# Side-chain replacements in a nanobody designed against a ferredoxin domain

Our target is a 2Fe-2S ferredoxin-type domain-containing protein from Actinomycetota.

Target sequence: MPDVTYVLADGRELTIDVPCGQSIMDGSVRNNLPGIVAECGGSCSCATCHVYLEESFRDRFDEITDEERDLLEFADGAQPNSRLSCQLIVSQETDGARVVVPMS

Starting nanobody, numbered sequentially along the chain: QVQLVETGGGLVQAGGSLRLSCAASGNDYIPIIEGWYRQAPGKQRELVAAINSGGTTKYADSVQGRFTISRDNAKNAVYLQMNSLTPEDTAVYFCNALLGYLENRSKMTKYWGQGTQVTVSS

Co-folded model of the target and the binder:
């Protein structure tokens, strides 16, 4: 089962098993991790699932879409490695991925 | 299917005002970002204003302070109040919506209206 490491705003790093086909957001929500929220009913409608994806894993996930880019422009602290965690679908190729939860 | 219908375009003298409305048909979707783009003859389509579900707004530099975007959740409509219009604002204005869906939390779909003409005479 692929692992995802979440670097939290308080400095803790938590490594969670996330089944293939689930999103990085799903892993956070199921484990009640702070800093990644699904306030919009889990539909990724408010950019609260914003994370920074470690660059070495960029090509192991689906390419960012224009829709995702548009939503990220409303996110505080957006950077070139910003992604919406609901769009980052876990697979065997993503094993060991690291995401950084933005400081709010 | 969702359809976006713009109203409120027309001819106005420079210095005048117009209010555009965009209504989305249907239900079973969640508004994520709604906004207005415009396209003048011979130019590329450009963002004018956008609003997200939390009420945060963004504006093109050329309209900042003159245009106001707002959303009426009860009427499921988005408005663009355009004040102090100049001939450079003449364009076709398109409503745009990025929508989400409860049944598929990672699905987002972008829809466009057919456009409404705004003409500002000198």
């Amino acid at each position: 089962m692929p692992d995802v490491t979440y670097v939290l705003a308080d400095g803790r790093e938590l490594t969670i098993d996330v089944p293939c086909g689930q999103s990085i957001m799903d892993g956070s929500v199921r484990n009640n991790l702070p800093g990644i929220v699904a306030e919009c009913g889990g539909s990724c409608s408010c950019a609260t699932c914003h994370v920074y994806l470690e660059e070495s894993f960029r090509d192991r996930f689906d390419e960012i879409t224009d829709e995702e880019r548009d939503l990220l422009e409303f996110a505080d602290g957006a950077q070139p490695n910003s992604r919406l965690s609901c769009q980052l679908i876990v697979s065997q190729e993503t094993d060991g991925a690291r995401v950084v939860v933005p400081m709010s | 299917q969702v359809q976006l219908v713009e109203t409120g375009g027309g001819l106005v003298q420079a210095g005048g005002s117009l209010r555009l409305s965009c209504a989305a048909s249907g239900n079973d979707y969640i508004p994520i970002i709604e906004g207005w783009y415009r396209q003048a003859p011979g130019k590329q389509r450009e963002l004018v204003a956008a609003i997200n579900s939390g009420g945060t707004t963004k504006y093109a530099d050329s309209v900042q302070g003159r245009f106001t975007i707002s959303r009426d959740n009860a009427k499921n409509a988005v408005y663009l109040q355009m004040n102090s219009l100049t001939p450079e604002d003449t364009a076709v204005y398109f409503c745009n919506a990025l929508l989400g869906y409860l049944e598929n939390r990672s699905k987002m779909t972008k829809y466009w209206g057919q456009g409404t003409q705004v003409t500002v005479s000198s």

Every structure and binding effect here is a computational prediction, not an experimental measurement.

## 1. K58H

We begin with K58H in the nanobody's CDR2, and predicted binding is reduced. Lys58 forms a salt bridge with the target's Glu73, hydrogen-bonds to its backbone and rests against Phe74. Histidine is shorter and mostly uncharged, so it probably cannot do all that, though the variant's pose is too uncertain to tell. The starting sequence remains the working design.

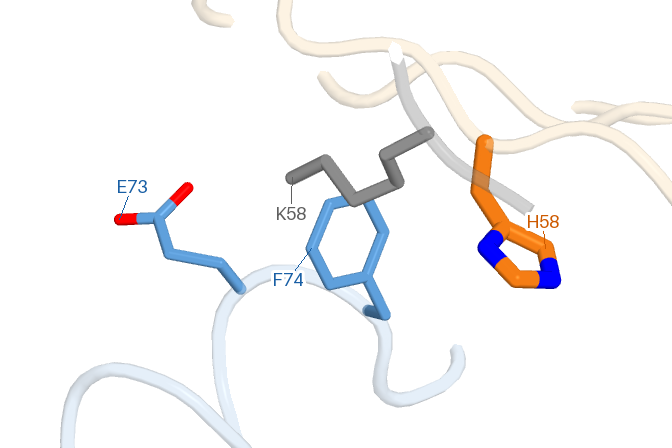
K58H beside Glu73 and Phe74, with the old side chain in gray, the new one in orange and target residues in blue. These views use one predicted model apiece and draw its polar contacts as dashes; the text counts only contacts that most of the models share.

## 2. I51L/L98A

Next comes I51L/L98A, which ranks lower. Ile51 in CDR2 only grazes the target's Phe74, while Leu98 in CDR3 lies against its Glu67. Trimming leucine to alanine may remove useful packing, but with two replacements and no reliable pose, we cannot assign the loss. We keep neither.

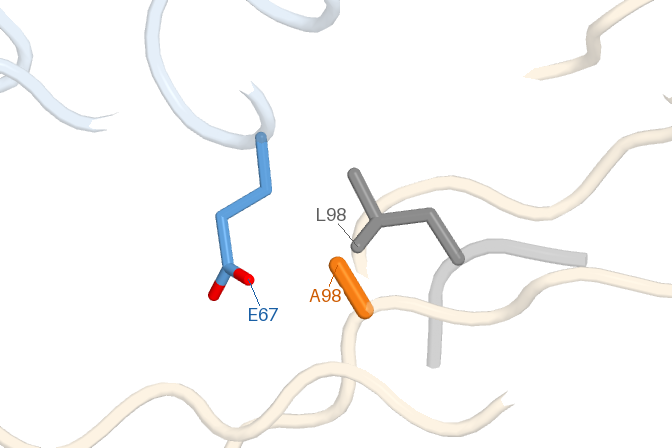
L98A with the target's Glu67.

## 3. I33H/A50M

With I33H/A50M, predicted binding is reduced. Ile33 in CDR1 sits against Asp70, Leu71 and Phe74 on a target helix, and Ala50 in CDR2 just brushes Phe74. A polar ring may suit that largely greasy patch poorly, or methionine may crowd it. The modelled placement is too doubtful to decide, and the working design stands.

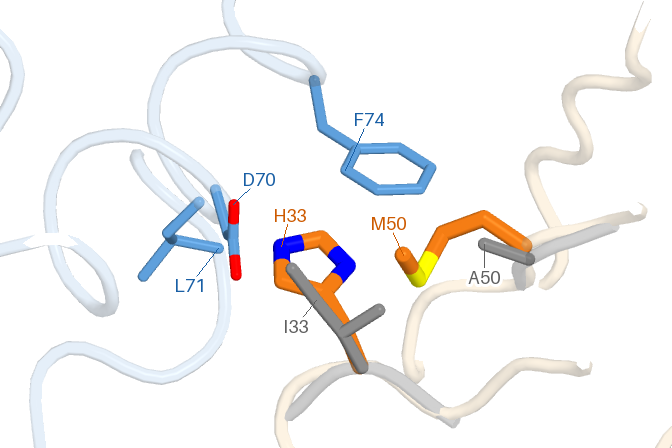
I33H/A50M laid onto the earlier design's pose, with the target's Asp70, Leu71 and Phe74.

## 4. I32E

Now take I32E in CDR1: predicted binding is improved. Isoleucine touches the target's Ser45 and Leu71. Glutamate leaves Leu71 for the neighboring loop, where it lies along Ser43 and Cys44 and hydrogen-bonds to Ser43, Ser45 and the backbone of Cys44 and Ser45.

Hydroxyls and backbone amides are natural partners for a carboxylate, which plausibly explains the gain, even though the nanobody's Met108 loses touch with the target's Glu68. This variant becomes the working design.

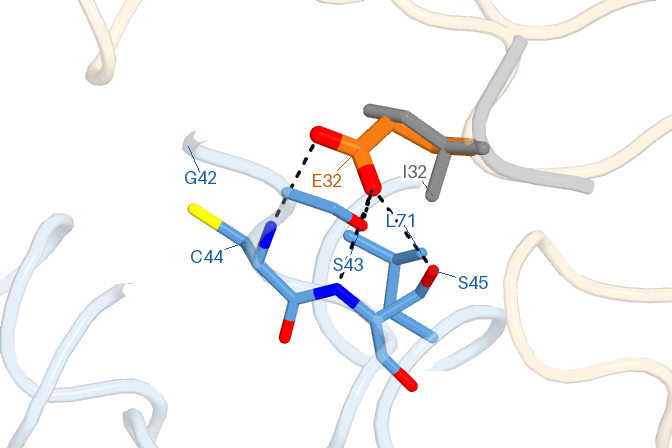
I32E with the target's Gly42, Ser43, Cys44, Ser45 and Leu71.

## 5. I51P/L98P

The I51P/L98P variant ranks far lower. In the working design, Leu98 contacts the target's Glu67 and Leu71, while Ile51 hardly reaches Phe74. Proline restricts the backbone and removes an amide hydrogen, so either replacement could distort the nanobody itself. No dependable pose emerges to test that idea, and we discard both.

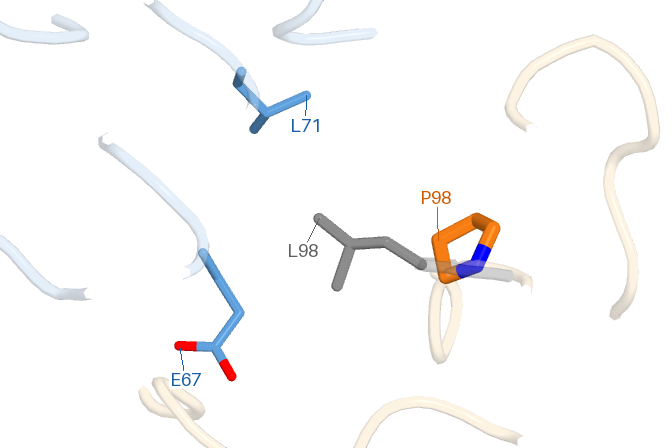
L98P, with the variant laid onto the earlier design's pose, near the target's Glu67 and Leu71.

## 6. E32L/I33L

For E32L/I33L, both in CDR1, predicted binding is improved. Leu32 gives up glutamate's hydrogen bonds to the target loop and settles against Leu71. Leu33 keeps isoleucine's contacts with the target's Asp70 and Phe74, though here it misses Leu71.

Notice that CDR3 responds too. Its Ser106 gains a hydrogen bond to the backbone of the target's Cys86, and its Lys110 gains packing and a salt bridge with Glu67. The leucines may seat the whole nanobody better, but we cannot credit either alone. Both enter the working design.

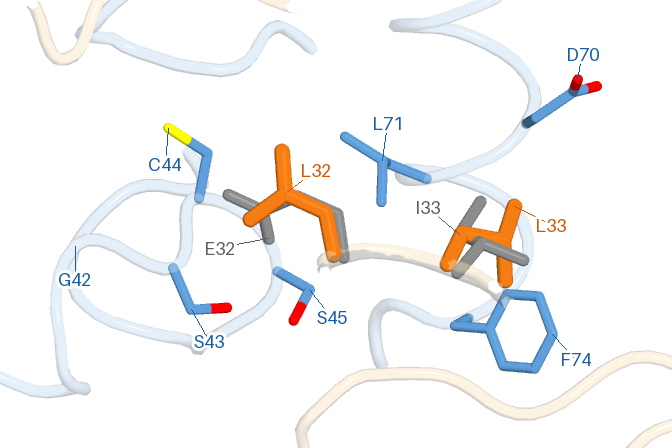
E32L/I33L with the target's Gly42 to Ser45 loop, Asp70, Leu71 and Phe74.

## 7. S106L/K110H

Moving to CDR3, S106L/K110H leaves predicted binding greatly reduced. Position 106 retains its backbone hydrogen bond to the target's Gln87, but leucine has no hydroxyl, and the bond to Cys86 disappears. His110 still touches the target's Glu67 and hydrogen-bonds to Asp70, yet lysine's salt bridges to both are gone.

Either loss could matter, and new contacts between the nanobody's Ser53 and the target's Ser45 evidently do not compensate. We stay with the working design.

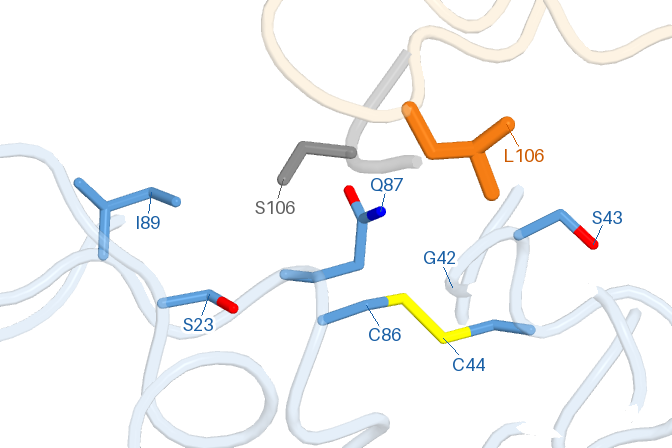
S106L among the target's Ser23, Gly42, Ser43, Cys44, Cys86, Gln87 and Ile89.

## 8. M108L

With M108L in CDR3, predicted binding is essentially unchanged. Methionine nestles among the target's Glu67, Glu68, Leu71 and Gln87, and leucine reaches all but Glu68. Nearby, the nanobody's Arg105 gains a hydrogen bond to the backbone of the target's Gly42, while the Ser106 bond to Cys86 and the Lys110 bridge to Glu67 drop out. Similar hydrophobic bulk seems to serve about equally well, and we retain methionine.

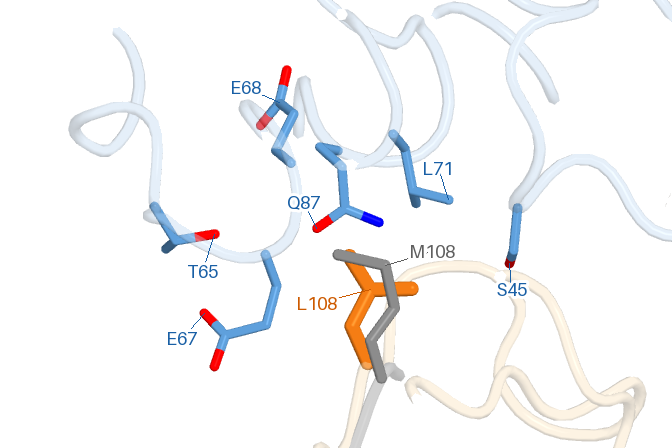
M108L with the target's Ser45, Thr65, Glu67, Glu68, Leu71 and Gln87.

## 9. A50D/K58R

Back in CDR2, A50D/K58R ranks lower. Arg58 stays against the target's Phe74 and makes a salt bridge with Glu73, but loses lysine's packing and backbone hydrogen bond there. Asp50, like alanine, only skims Phe74. A carboxylate beside an aromatic ring on an acidic helix could be costly, although the contacts do not settle which replacement hurts. Neither is carried forward.

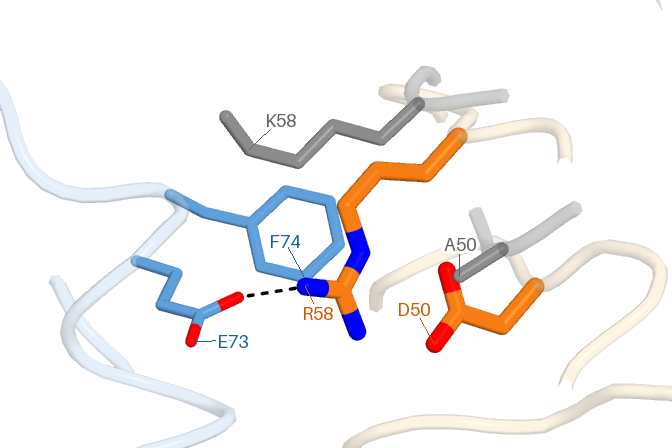
A50D/K58R beside the target's Glu73 and Phe74.

## 10. R105E

R105E reverses a charge in CDR3, and predicted binding is reduced. Arginine leans on the target's Met25. Glutamate touches Gly42 instead and brings its negative charge close to the target's Asp26. Repulsion, together with the lost packing, is a reasonable explanation. Arg105 stays.

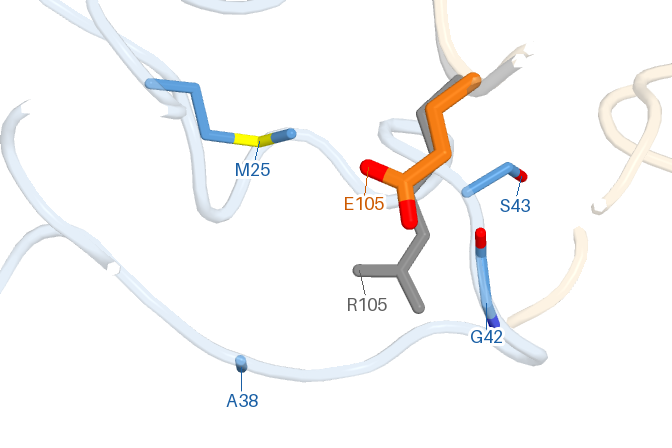
R105E with the target's Met25, Ala38, Gly42 and Ser43.

## 11. L32R/L33G

When we try L32R/L33G, predicted binding is sharply reduced. The two CDR1 leucines together cover the target's Asp70, Leu71 and Phe74. One becomes long and charged, and the other loses its side chain, which would plausibly dismantle that packing. The variant cannot be placed with confidence, so this remains an inference. We keep the leucines.

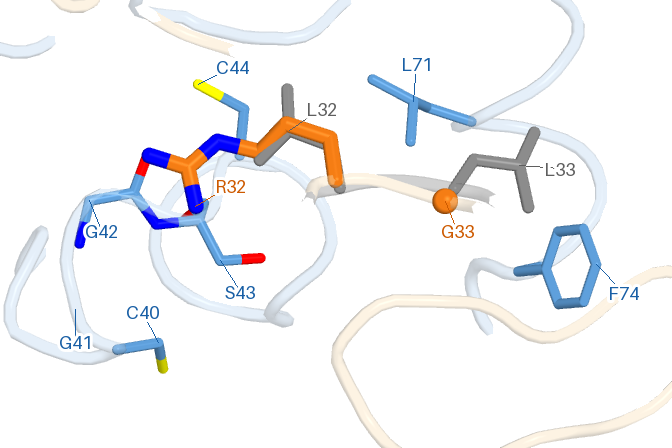
L32R/L33G laid onto the earlier design's pose, with the target's Cys40 to Cys44, Leu71 and Phe74.

## 12. S106N/M108S

S106N/M108S, in CDR3, ranks much lower. Ser106 hydrogen-bonds to the target's Cys86 and Gln87, and Met108 fills the space among Glu67, Glu68, Leu71 and Gln87. Asparagine may fit the first site poorly, and serine is probably too small and polar for the second. Without a trustworthy pose we cannot separate these effects, and the working design holds.

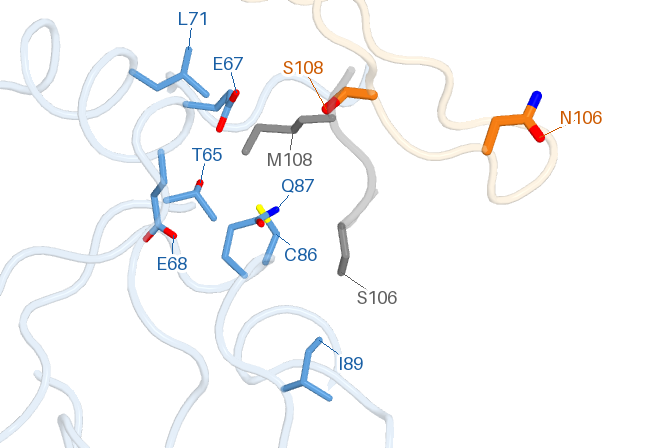
S106N/M108S laid onto the earlier design's pose, with the target's Thr65, Glu67, Glu68, Leu71, Cys86, Gln87 and Ile89.

## 13. T56K/K110R

Consider T56K/K110R, for which predicted binding is improved. In CDR2, threonine simply touches the target's Phe74. Lys56 preserves that contact, hydrogen-bonds to the Phe74 backbone and reaches Asp76 for a salt bridge. In CDR3, Arg110 maintains the salt bridges to the target's Glu67 and Asp70, though not lysine's packing against Glu67.

Long, positive side chains suit this acidic surface. The new contacts belong to Lys56, but neither replacement is tested alone, so the gain goes to the pair. Both join the working design.

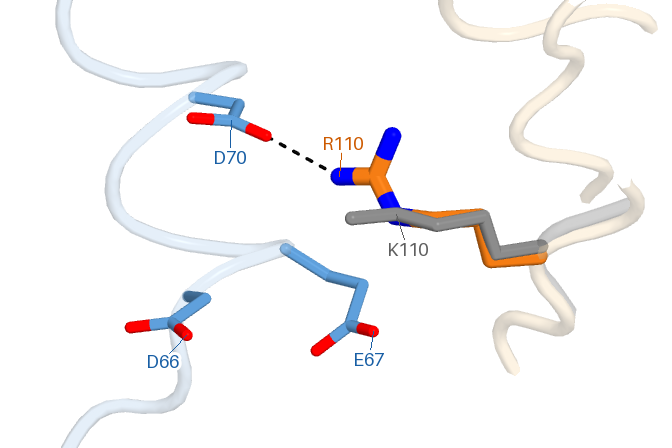
K110R with the target's Asp66, Glu67 and Asp70.

## 14. G100L/R105G

The CDR3 variant G100L/R105G has strongly reduced predicted binding. Gly100 has no lasting contact with the target, and leucine adds one with Ser43. Meanwhile, removing the Arg105 side chain forfeits packing against the target's Met25 and Gly42 and a hydrogen bond to the Gly41 backbone. This variant alone cannot tell us which replacement is responsible, and we adopt neither.

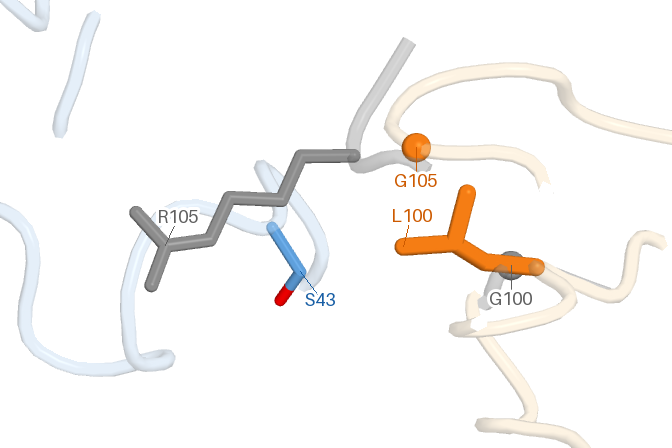
G100L/R105G near the target's Ser43, with the old binder laid onto the new pose.

## 15. G100L

On its own, G100L also ranks far lower. Leucine scarcely meets the target's Ser43, while the nanobody's Arg105 loses contact with Met25 and its Ser106 loses the hydrogen bond to Cys86. Glycine may permit a CDR3 shape that leucine disrupts.

So G100L is enough for a large drop, and we cannot read the cost of R105G from the previous variant. Gly100 stays.

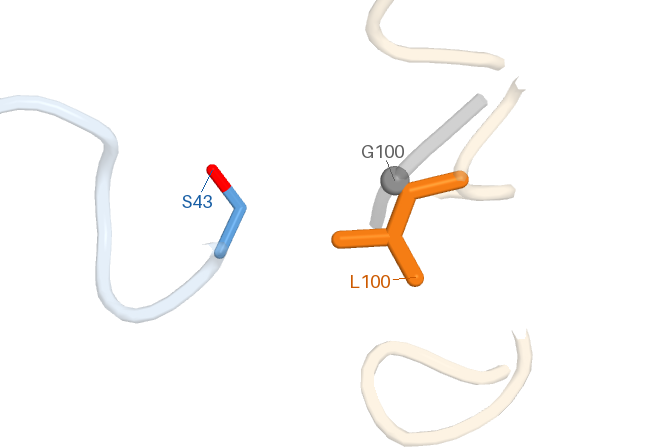
G100L beside the target's Ser43.

## 16. L32G

With L32G in CDR1, predicted binding is reduced. In the working design, Leu32 rests on the target's Ser45 and Leu71, and glycine makes only glancing contact with them. The nanobody's Ile30 picks up contacts with the target's Cys40 and Ser43 and a backbone hydrogen bond to Ser45, but these apparently do not replace the missing side chain. We keep leucine.

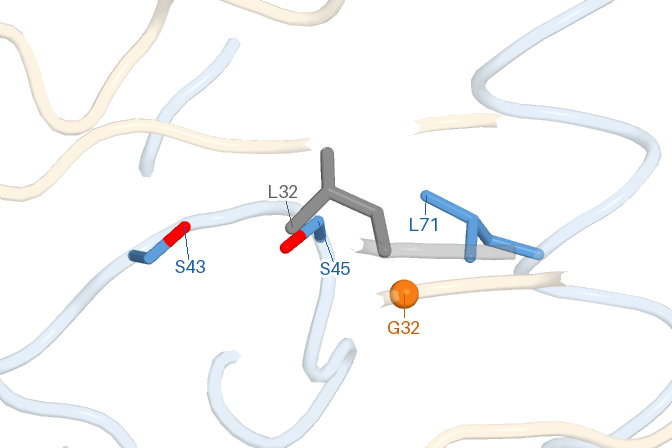
L32G with the target's Ser43, Ser45 and Leu71.

## The resulting design

The best design overall is variant 13, carrying I32L/I33L/T56K/K110R relative to the start. It ranks far higher than the starting nanobody, and its predicted interface is of moderate confidence.

Final sequence: QVQLVETGGGLVQAGGSLRLSCAASGNDYIPLLEGWYRQAPGKQRELVAAINSGGKTKYADSVQGRFTISRDNAKNAVYLQMNSLTPEDTAVYFCNALLGYLENRSKMTRYWGQGTQVTVSS

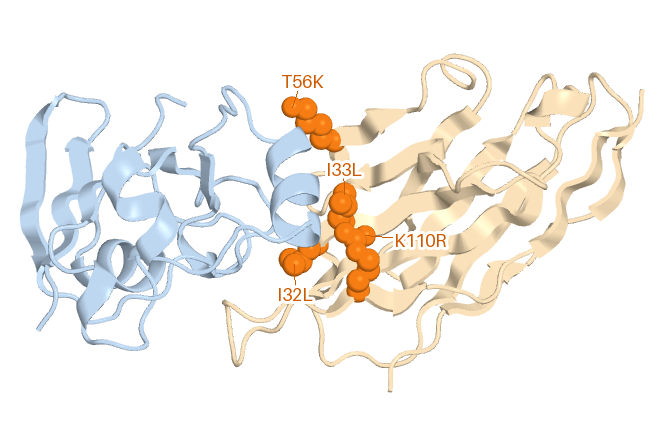
The whole final complex, with the target in pale blue, the nanobody in pale orange and side chains that differ from the start as orange spheres.

## What this target wants from a binder

The predictions favor hydrophobic cover for the target's Leu71 and Phe74. The nanobody's Leu32, Leu33, Leu98 and Met108 gather around Leu71, while Leu33, Asn52, Lys56 and Lys58 meet Phe74. Leucine does about as well as methionine at 108. At 32, glutamate bonded to the target loop also outranks isoleucine, though the paired leucines rank higher still.

Around that patch, the predictions favor long, positive side chains: Lys56 for the target's Asp76, Arg110 for Glu67 and Asp70, and lysine at 58, near Glu73. They also favor keeping Arg105 by the target's Met25 and Gly41, a small hydroxyl at 106 for the Cys86 backbone, and glycine at 100.

The clearest things to avoid, judging from single replacements, are leucine at 100, a negative charge at 105, histidine at 58 and glycine at 32. Paired replacements add more tentative warnings against prolines at 51 and 98, shrinking the hydrophobic side chains at 33, 98 or 108, and giving up the positive charge at 110.